The target is a DUF3211 domain-containing protein from Sulfolobaceae.

Target sequence: MMKVEKEIKTNQDIDVVMTIFSDPAFTIPQIFPGIASIKCIEPEIFEAEGKFLAFSYKVKGRVYKGVDEVRIIYDSDRGNGILYIRKKDNNTLQIILEHDNKLTAFLGKPYVSSNLDRLAENIDEIIRLERIKRKI

Starting binder sequence: DPQFDGLPMDLLAKLAEIALMVKDEFYAAGEKHTRTRFIRLFKRDFMRKAKAIGLDEDTSDRFAQRSAEFIADDMENVKPN

This is the structural model for those sequences.
Amino acid sequence: MMKVEKEIKTNQDIDVVMTIFSDPAFTIPQIFPGIASIKCIEPEIFEAEGKFLAFSYKVKGRVYKGVDEVRIIYDSDRGNGILYIRKKDNNTLQIILEHDNKLTAFLGKPYVSSNLDRLAENIDEIIRLERIKRKI
Amino acid sequence: DPQFDGLPMDLLAKLAEIALMVKDEFYAAGEKHTRTRFIRLFKRDFMRKAKAIGLDEDTSDRFAQRSAEFIADDMENVKPN
Repeated sequence: MMKVEKEIKTNQDIDVVMTIFSDPAFTIPQIFPGIASIKCIEPEIFEAEGKFLAFSYKVKGRVYKGVDEVRIIYDSDRGNGILYIRKKDNNTLQIILEHDNKLTAFLGKPYVSSNLDRLAENIDEIIRLERIKRKI
Repeated sequence: DPQFDGLPMDLLAKLAEIALMVKDEFYAAGEKHTRTRFIRLFKRDFMRKAKAIGLDEDTSDRFAQRSAEFIADDMENVKPN
């Protein structure tokens, strides 16, 4: 079981951040490498397709909302896992990705980590633009 | 795996692509191996490809070892010693 974790500081309203991250159409392309398309069959159920290291992959999953936590449980042709999005405090978001396939985790970890670093560096602007788009 | 932290992403991509190519070659051959034999042969083939494009030998060997271990765990034709 591979685990990638990042704590992200933000000046944006954390409850708005959590709402935005509860939408898989936003969250999955931010974190998973090479996502080319995503569709939501229901608000909480998604299917996505992407390309990683010249190999196509498909992911499907479901979003579970809890108190101060969003979980996304996913299955893919490259393994299965859980993505956790947690409100740690009013200015801190924690993202944790757990993935079961060891080879995919090993090869993918640098890319997921890079995506999380980019997200952390740009979180306030990313959320600002999303809020404008969603009128919230 | 912290031993690969800080490497350029383009280097990591090349190493990962080589690992997947060698994996596919072993899959296509369909031969059965013990874990120890598989790792030795995988690294041999990996290092040949890495050397051909000028990748650092020490980095390539470390990456090949870890890749072989993870592939051996997933591959049905690779049996315990």

All structures and outcomes here are computed predictions, not laboratory measurements.

Binder Leu20, in helix 1, rests against target Phe55 and Leu107. Is the L20V design a tighter or a looser binder than the reference, meaning the best design so far?

Prediction: Looser, so the starting design remains the reference. Val20 keeps Phe55 but loses Leu107, probably because valine is too short to span these hydrophobic side chains.

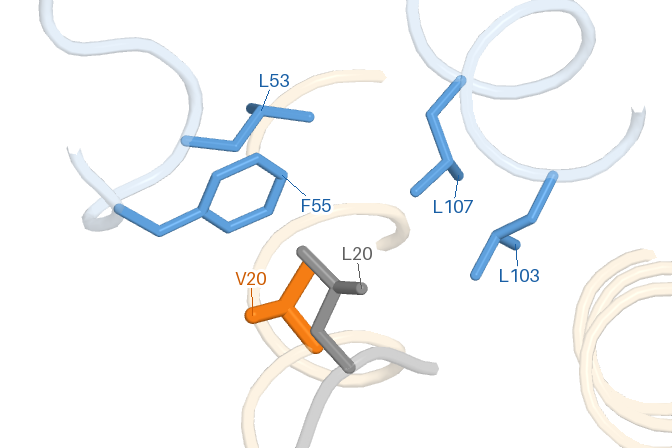
L20V, with the old side chain in gray, the new one in orange, and target Leu53, Phe55, Leu103 and Leu107 in blue. Throughout, dashed lines are the polar contacts of just the one model drawn; the text goes by what most predictions agree on, which may be fewer bonds.

Binder Arg66, in helix 3, lies against target Phe106. How does R66V alter the interaction?

Prediction: It is diminished, and the change is dropped. Val66 still meets Phe106, but binder Asp74 loses its hydrogen bond to target Asn101. Arginine's long side chain may cover the aromatic ring better.

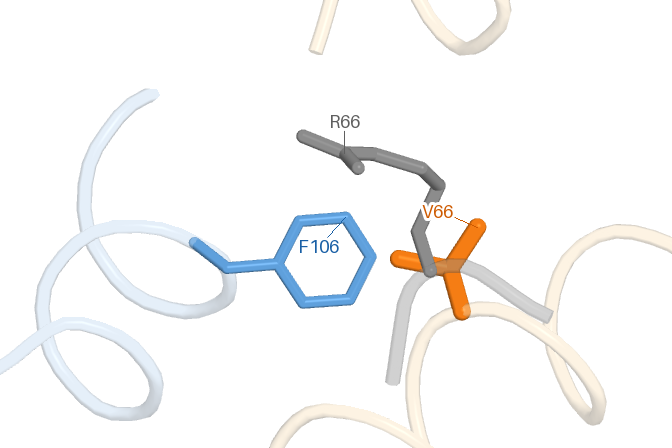
R66V beside target Phe106.

Binder Phe70, in helix 3, contacts target Lys102, Leu103 and Phe106. If the reference acquires F70I, which way does binding move?

Prediction: Upward, most likely, and this design becomes the reference. Ile70 keeps the same partners, although the bond from binder Asp74 to target Asn101 disappears. The contacts do not explain the gain.

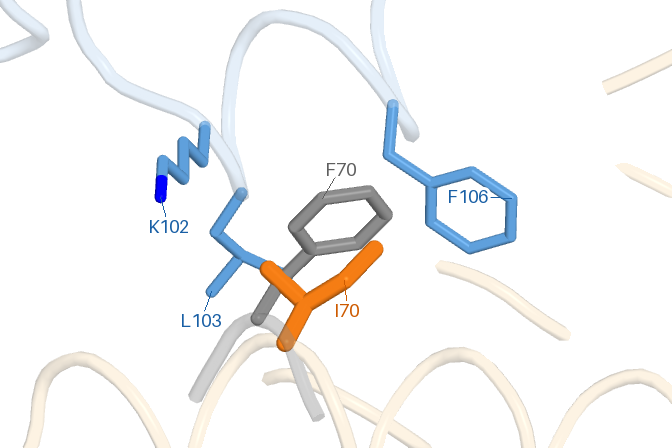
F70I among target Lys102, Leu103 and Phe106.

Binder Leu12, in helix 1, touches target Pro110. Does binding survive L12W intact?

Prediction: Yes, and it improves, so the change is kept. Trp12 reaches target Phe106, Leu107, Pro110 and Tyr111 and hydrogen-bonds to the Leu107 backbone. Its broad ring and NH donor seem to outweigh a lost hydrogen bond between the binder's Ala13 backbone and target Tyr111.

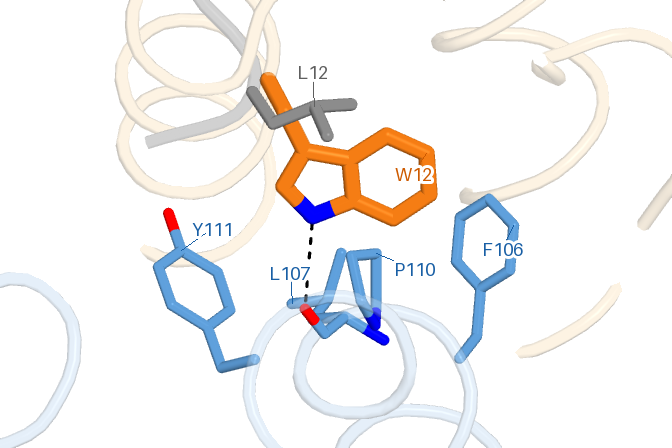
L12W with target Phe106, Leu107, Pro110 and Tyr111.

Binder Met9, in helix 1, sits against target Pro110 and Tyr111, and binder Arg66 against target Phe106. Is a design with M9Y and R66V tighter or looser?

Prediction: Looser, and neither change stays. Tyr9 trades its position's old partners for contact and a hydrogen bond with target Ser114, while Val66 retains Phe106. R66V is already unfavorable alone in an earlier design, so the tyrosine's share is unclear.

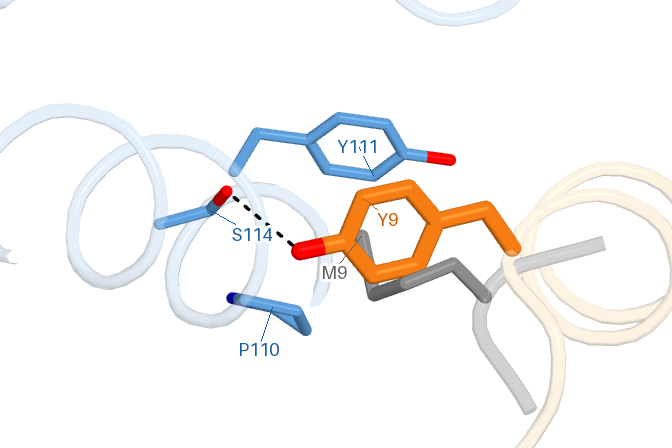
M9Y near target Pro110, Tyr111 and Ser114.

Binder Phe4, in a loop, leans on target Phe106, while binder Ile70 meets target Lys102, Leu103 and Phe106. What do F4M and I70W do to the interaction?

Prediction: It is greatly diminished, and the reference stands. Met4 only grazes Phe106. Trp70 keeps the same neighbors, and binder Asp73 gains a salt bridge to target Lys102. Losing the ring at position 4, adding bulk at 70, or both could be responsible.

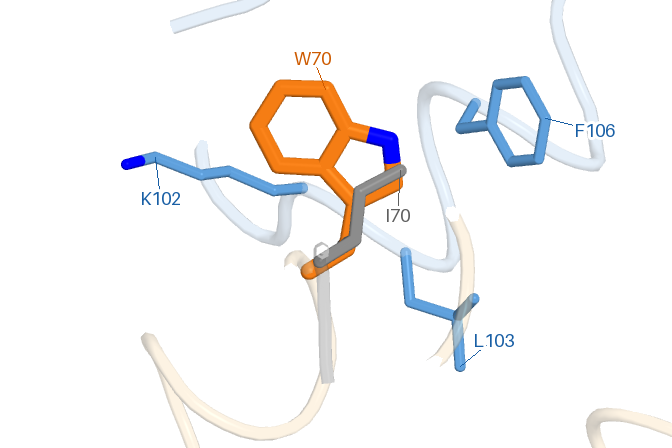
I70W beside target Lys102, Leu103 and Phe106.

Binder Ser67, in helix 3, just brushes target Phe106. Where would S67A move binding?

Prediction: Probably nowhere, and serine stays. Ala67 has no lasting contact with the target, which suggests that the serine hydroxyl contributes little here.

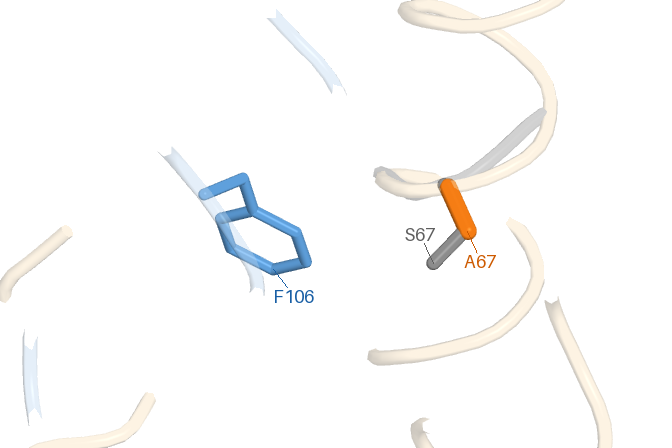
S67A near target Phe106.

Binder Asp24, in helix 1, skims target Phe55, and binder Phe63, in helix 3, contacts target Phe106 and Leu107. Does binding withstand D24N with F63L?

Prediction: Yes, it is about the same, so the reference is unchanged. Asn24 remains marginal, and Leu63 holds Phe106 but not Leu107. A smaller hydrophobic residue appears tolerable at 63, at least in this pairing.

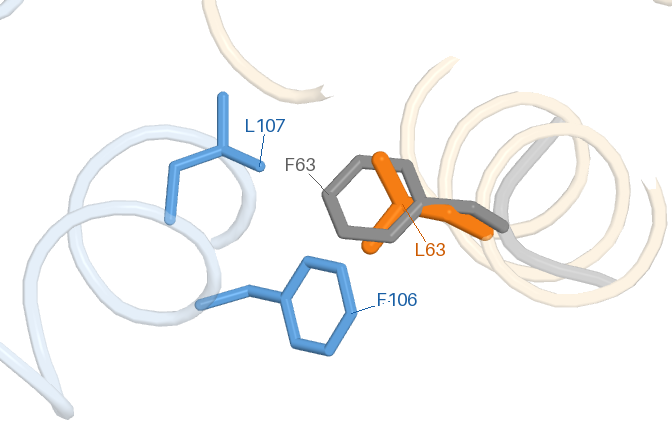
F63L with target Phe106 and Leu107.

Binder Ala16, in helix 1, nestles against target Leu53 and Leu107. Does A16Q make a tighter or a looser binder?

Prediction: Much looser, and alanine stays. Gln16 keeps both leucines and hydrogen-bonds to target Tyr111, but binder Glu17 and Leu20 lose target Leu53. A long polar side chain probably wedges this close hydrophobic fit apart.

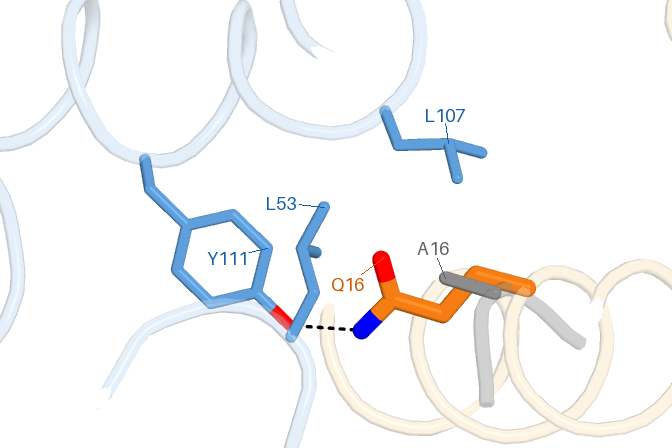
A16Q among target Leu53, Leu107 and Tyr111.

Binder Glu17, in helix 1, touches target Leu53, and binder Ile70 lies against target Lys102, Leu103 and Phe106. How do E17T and I70F affect the interaction?

Prediction: It is enhanced, and both enter the reference. Thr17 only skims target Leu53 and Phe55, while Phe70 keeps isoleucine's partners. Binder Leu20 gains target Phe52, binder Asp73 meets target Lys102, and binder Ala16 and Leu20 leave Leu53. Binder Lys23 also nears the like-charged target Arg78. Helix 1 may be settling differently, but neither change can be credited alone.

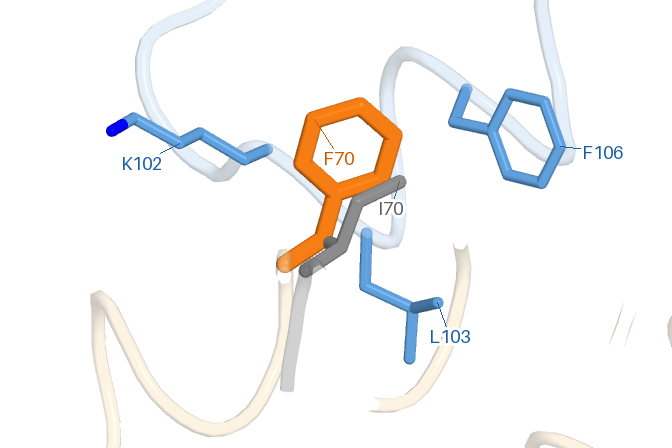
I70F with target Lys102, Leu103 and Phe106.

Binder Asp73, in helix 3, lies against target Lys102 and forms a salt bridge with it. Which direction would binding take with D73T?

Prediction: It probably stays flat, and aspartate is retained. Thr73 touches Lys102 without the charge pairing, while binder Asp74 gains hydrogen bonds to target Asn101 and the target's Leu103 backbone. These may compensate, or the salt bridge may be worth little.

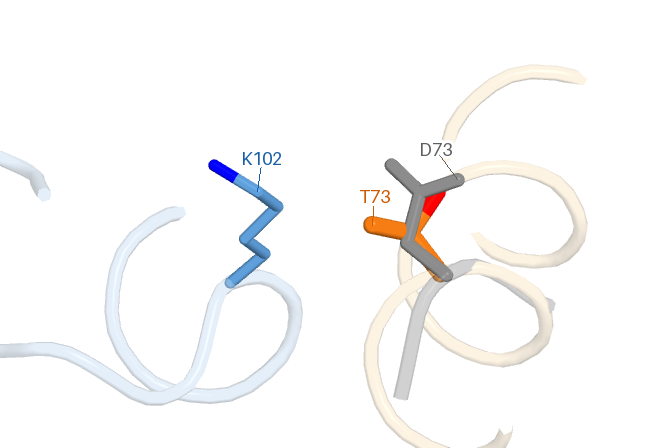
D73T beside target Lys102.

Binder Trp12 spans target Phe106, Leu107, Pro110 and Tyr111 and bonds to the Leu107 backbone. Does binding come through W12L intact?

Prediction: No, it weakens sharply, so tryptophan stays. Leu12 reaches only Pro110. Binder Leu20 loses target Phe52, and binder Asp73 and Asp74 lose contacts with target Lys102. Hydrogen bonds to target Tyr111 and Asn101 return, but apparently cannot replace the large ring.

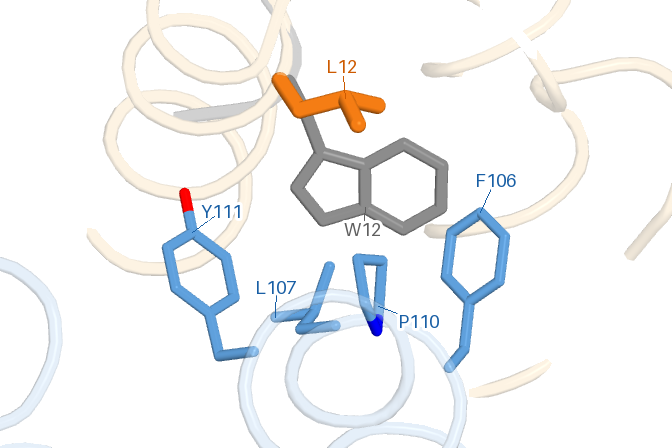
W12L with target Phe106, Leu107, Pro110 and Tyr111.

Binder Phe4 and Phe70 share target Phe106, and Phe70 also meets target Lys102 and Leu103. Is binding tighter or looser with F4W and F70L?

Prediction: Neither; it roughly matches the reference, which stays. Trp4 and Leu70 keep the same partners, plausibly because one position remains aromatic and the other hydrophobic.

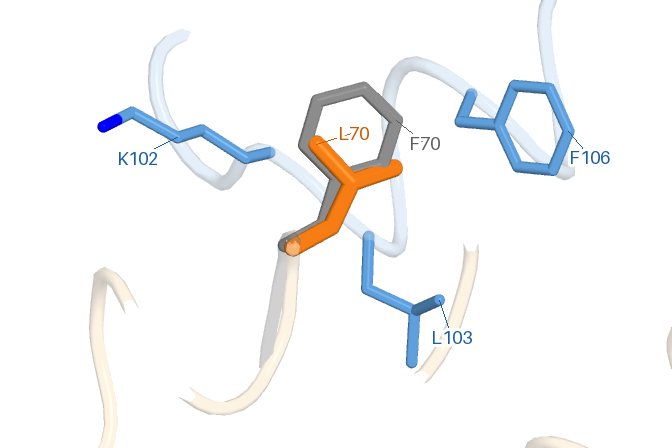
F70L among target Lys102, Leu103 and Phe106.

Binder Leu20 now contacts target Phe52, Phe55 and Leu107. How does L20W alter the interaction?

Prediction: It is diminished, and leucine is retained. Trp20 keeps those partners and adds target Arg78 and Leu103, so lost contact is not the explanation. With valine also unfavorable, the site may suit a side chain of leucine's size and shape.

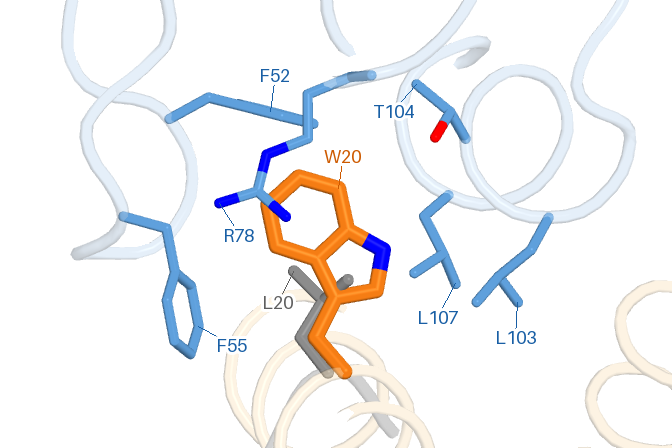
L20W with target Phe52, Phe55, Arg78, Leu103 and Leu107.

Binder Arg66 still rests on target Phe106. If the reference takes on R66K, where does binding go?

Prediction: Probably nowhere, and arginine stays. Lys66 maintains the contact. Unlike valine, lysine preserves both length and positive charge, either of which may matter.

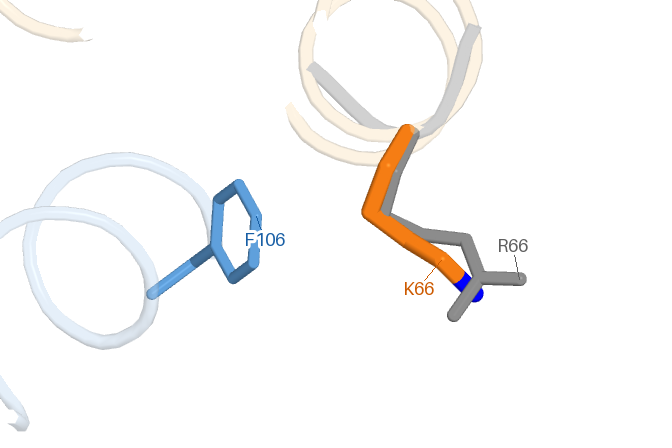
R66K next to target Phe106.

Binder Ala16 touches target Leu107, and binder Phe63 touches target Phe106 and Leu107. Does binding survive A16V with F63R?

Prediction: No, it weakens greatly, and both are discarded. The binder cannot be placed reliably, so its new contacts are unknown. Crowding at 16 and a charge against hydrophobic surface at 63 are both plausible causes.

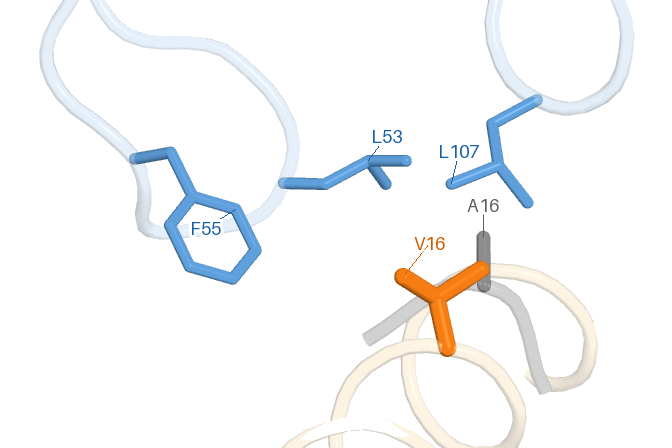
A16V with target Leu53, Phe55 and Leu107.

The binder's loop residue Phe4 sits against target Phe106. Is the F4K design tighter or looser than the reference?

Prediction: Looser, so phenylalanine stays. Lys4 finds no stable partner on the target. A flexible, charged chain seems a poor substitute for contact between aromatic rings.

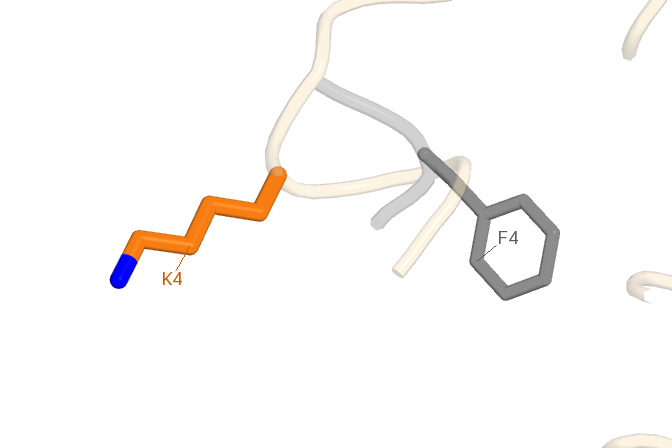
F4K, with the old binder superimposed on the new pose.

In helix 3, binder Ser67 lightly brushes target Leu103, Phe106 and Leu107, and binder Ile71 rests on Leu103. What do S67A and I71V do to the interaction?

Prediction: They leave it essentially unaltered and are not adopted. Ala67 grazes Leu103 and Val71 still contacts it. Binder Ala19 gains target Leu107 and binder Asp74 bonds to target Asn101, so small adjustments may absorb the trimming.

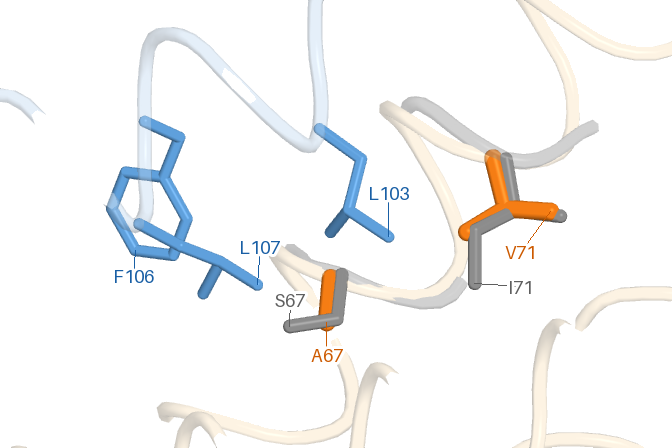
S67A and I71V near target Leu103, Phe106 and Leu107.

Binder Ala16 lies against target Leu107, and binder Asp74, in helix 3, hydrogen-bonds to the backbone of target Lys102. Which way would A16W with D74T move binding?

Prediction: Steeply downward, most likely, and the reference stands. No dependable arrangement of the complex emerges. Bulk at 16 is the likelier cause, given the A16Q design, though D74T is not tested alone.

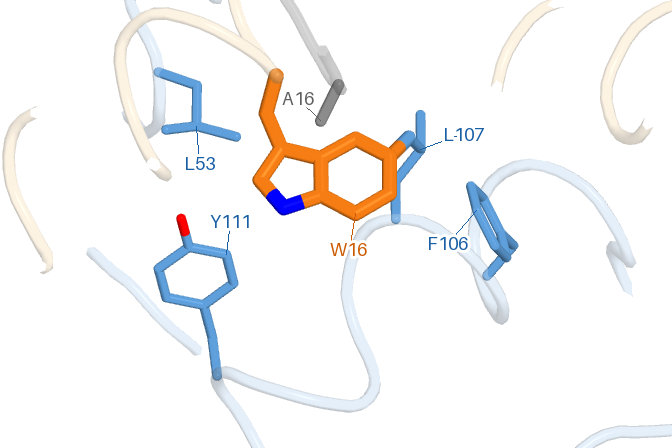
A16W with target Leu53, Phe106, Leu107 and Tyr111.

Which design ranks best overall?

Prediction: The one carrying L12W and E17T, with position 70 back at phenylalanine. It is expected to bind far better than the start, and its interface is modelled with confidence.

Final binder sequence: DPQFDGLPMDLWAKLATIALMVKDEFYAAGEKHTRTRFIRLFKRDFMRKAKAIGLDEDTSDRFAQRSAEFIADDMENVKPN

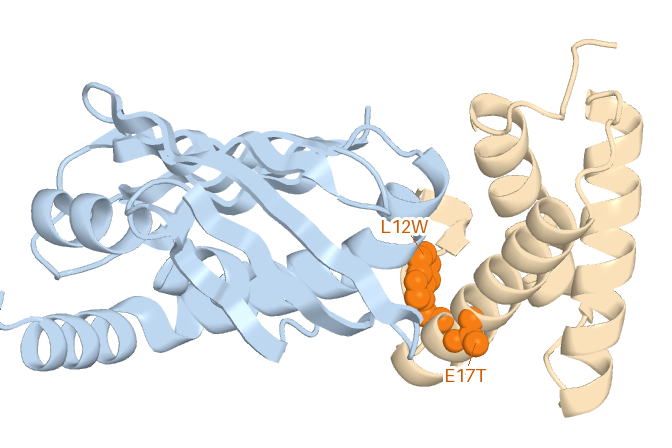
The final complex, with the target in pale blue, the binder in pale orange and side chains that differ from the start as orange spheres.

What does this target want from a binder?

The predictions favor hydrophobic cover for the target's helical Leu103, Phe106, Leu107, Pro110 and Tyr111 and its strand residues Phe52 and Phe55. On binder helix 1, that means tryptophan at 12, a tiny alanine at 16, leucine at 20 and probably methionine at 9. Threonine at 17 is supported only together with the return of Phe70.

Around target Phe106, they favor an aromatic residue at binder position 4, arginine or lysine at 66, and hydrophobic residues at 63 and 70, with no settled preference between isoleucine and phenylalanine at 70. Binder positions 24, 67, 71 and 73 appear to tolerate modest changes.

The predictions argue against enlarging 16, shrinking 12, resizing 20, shortening 66 to valine or removing the ring at 4. An added hydrogen bond or salt bridge is no guarantee of better predicted binding when the hydrophobic fit suffers.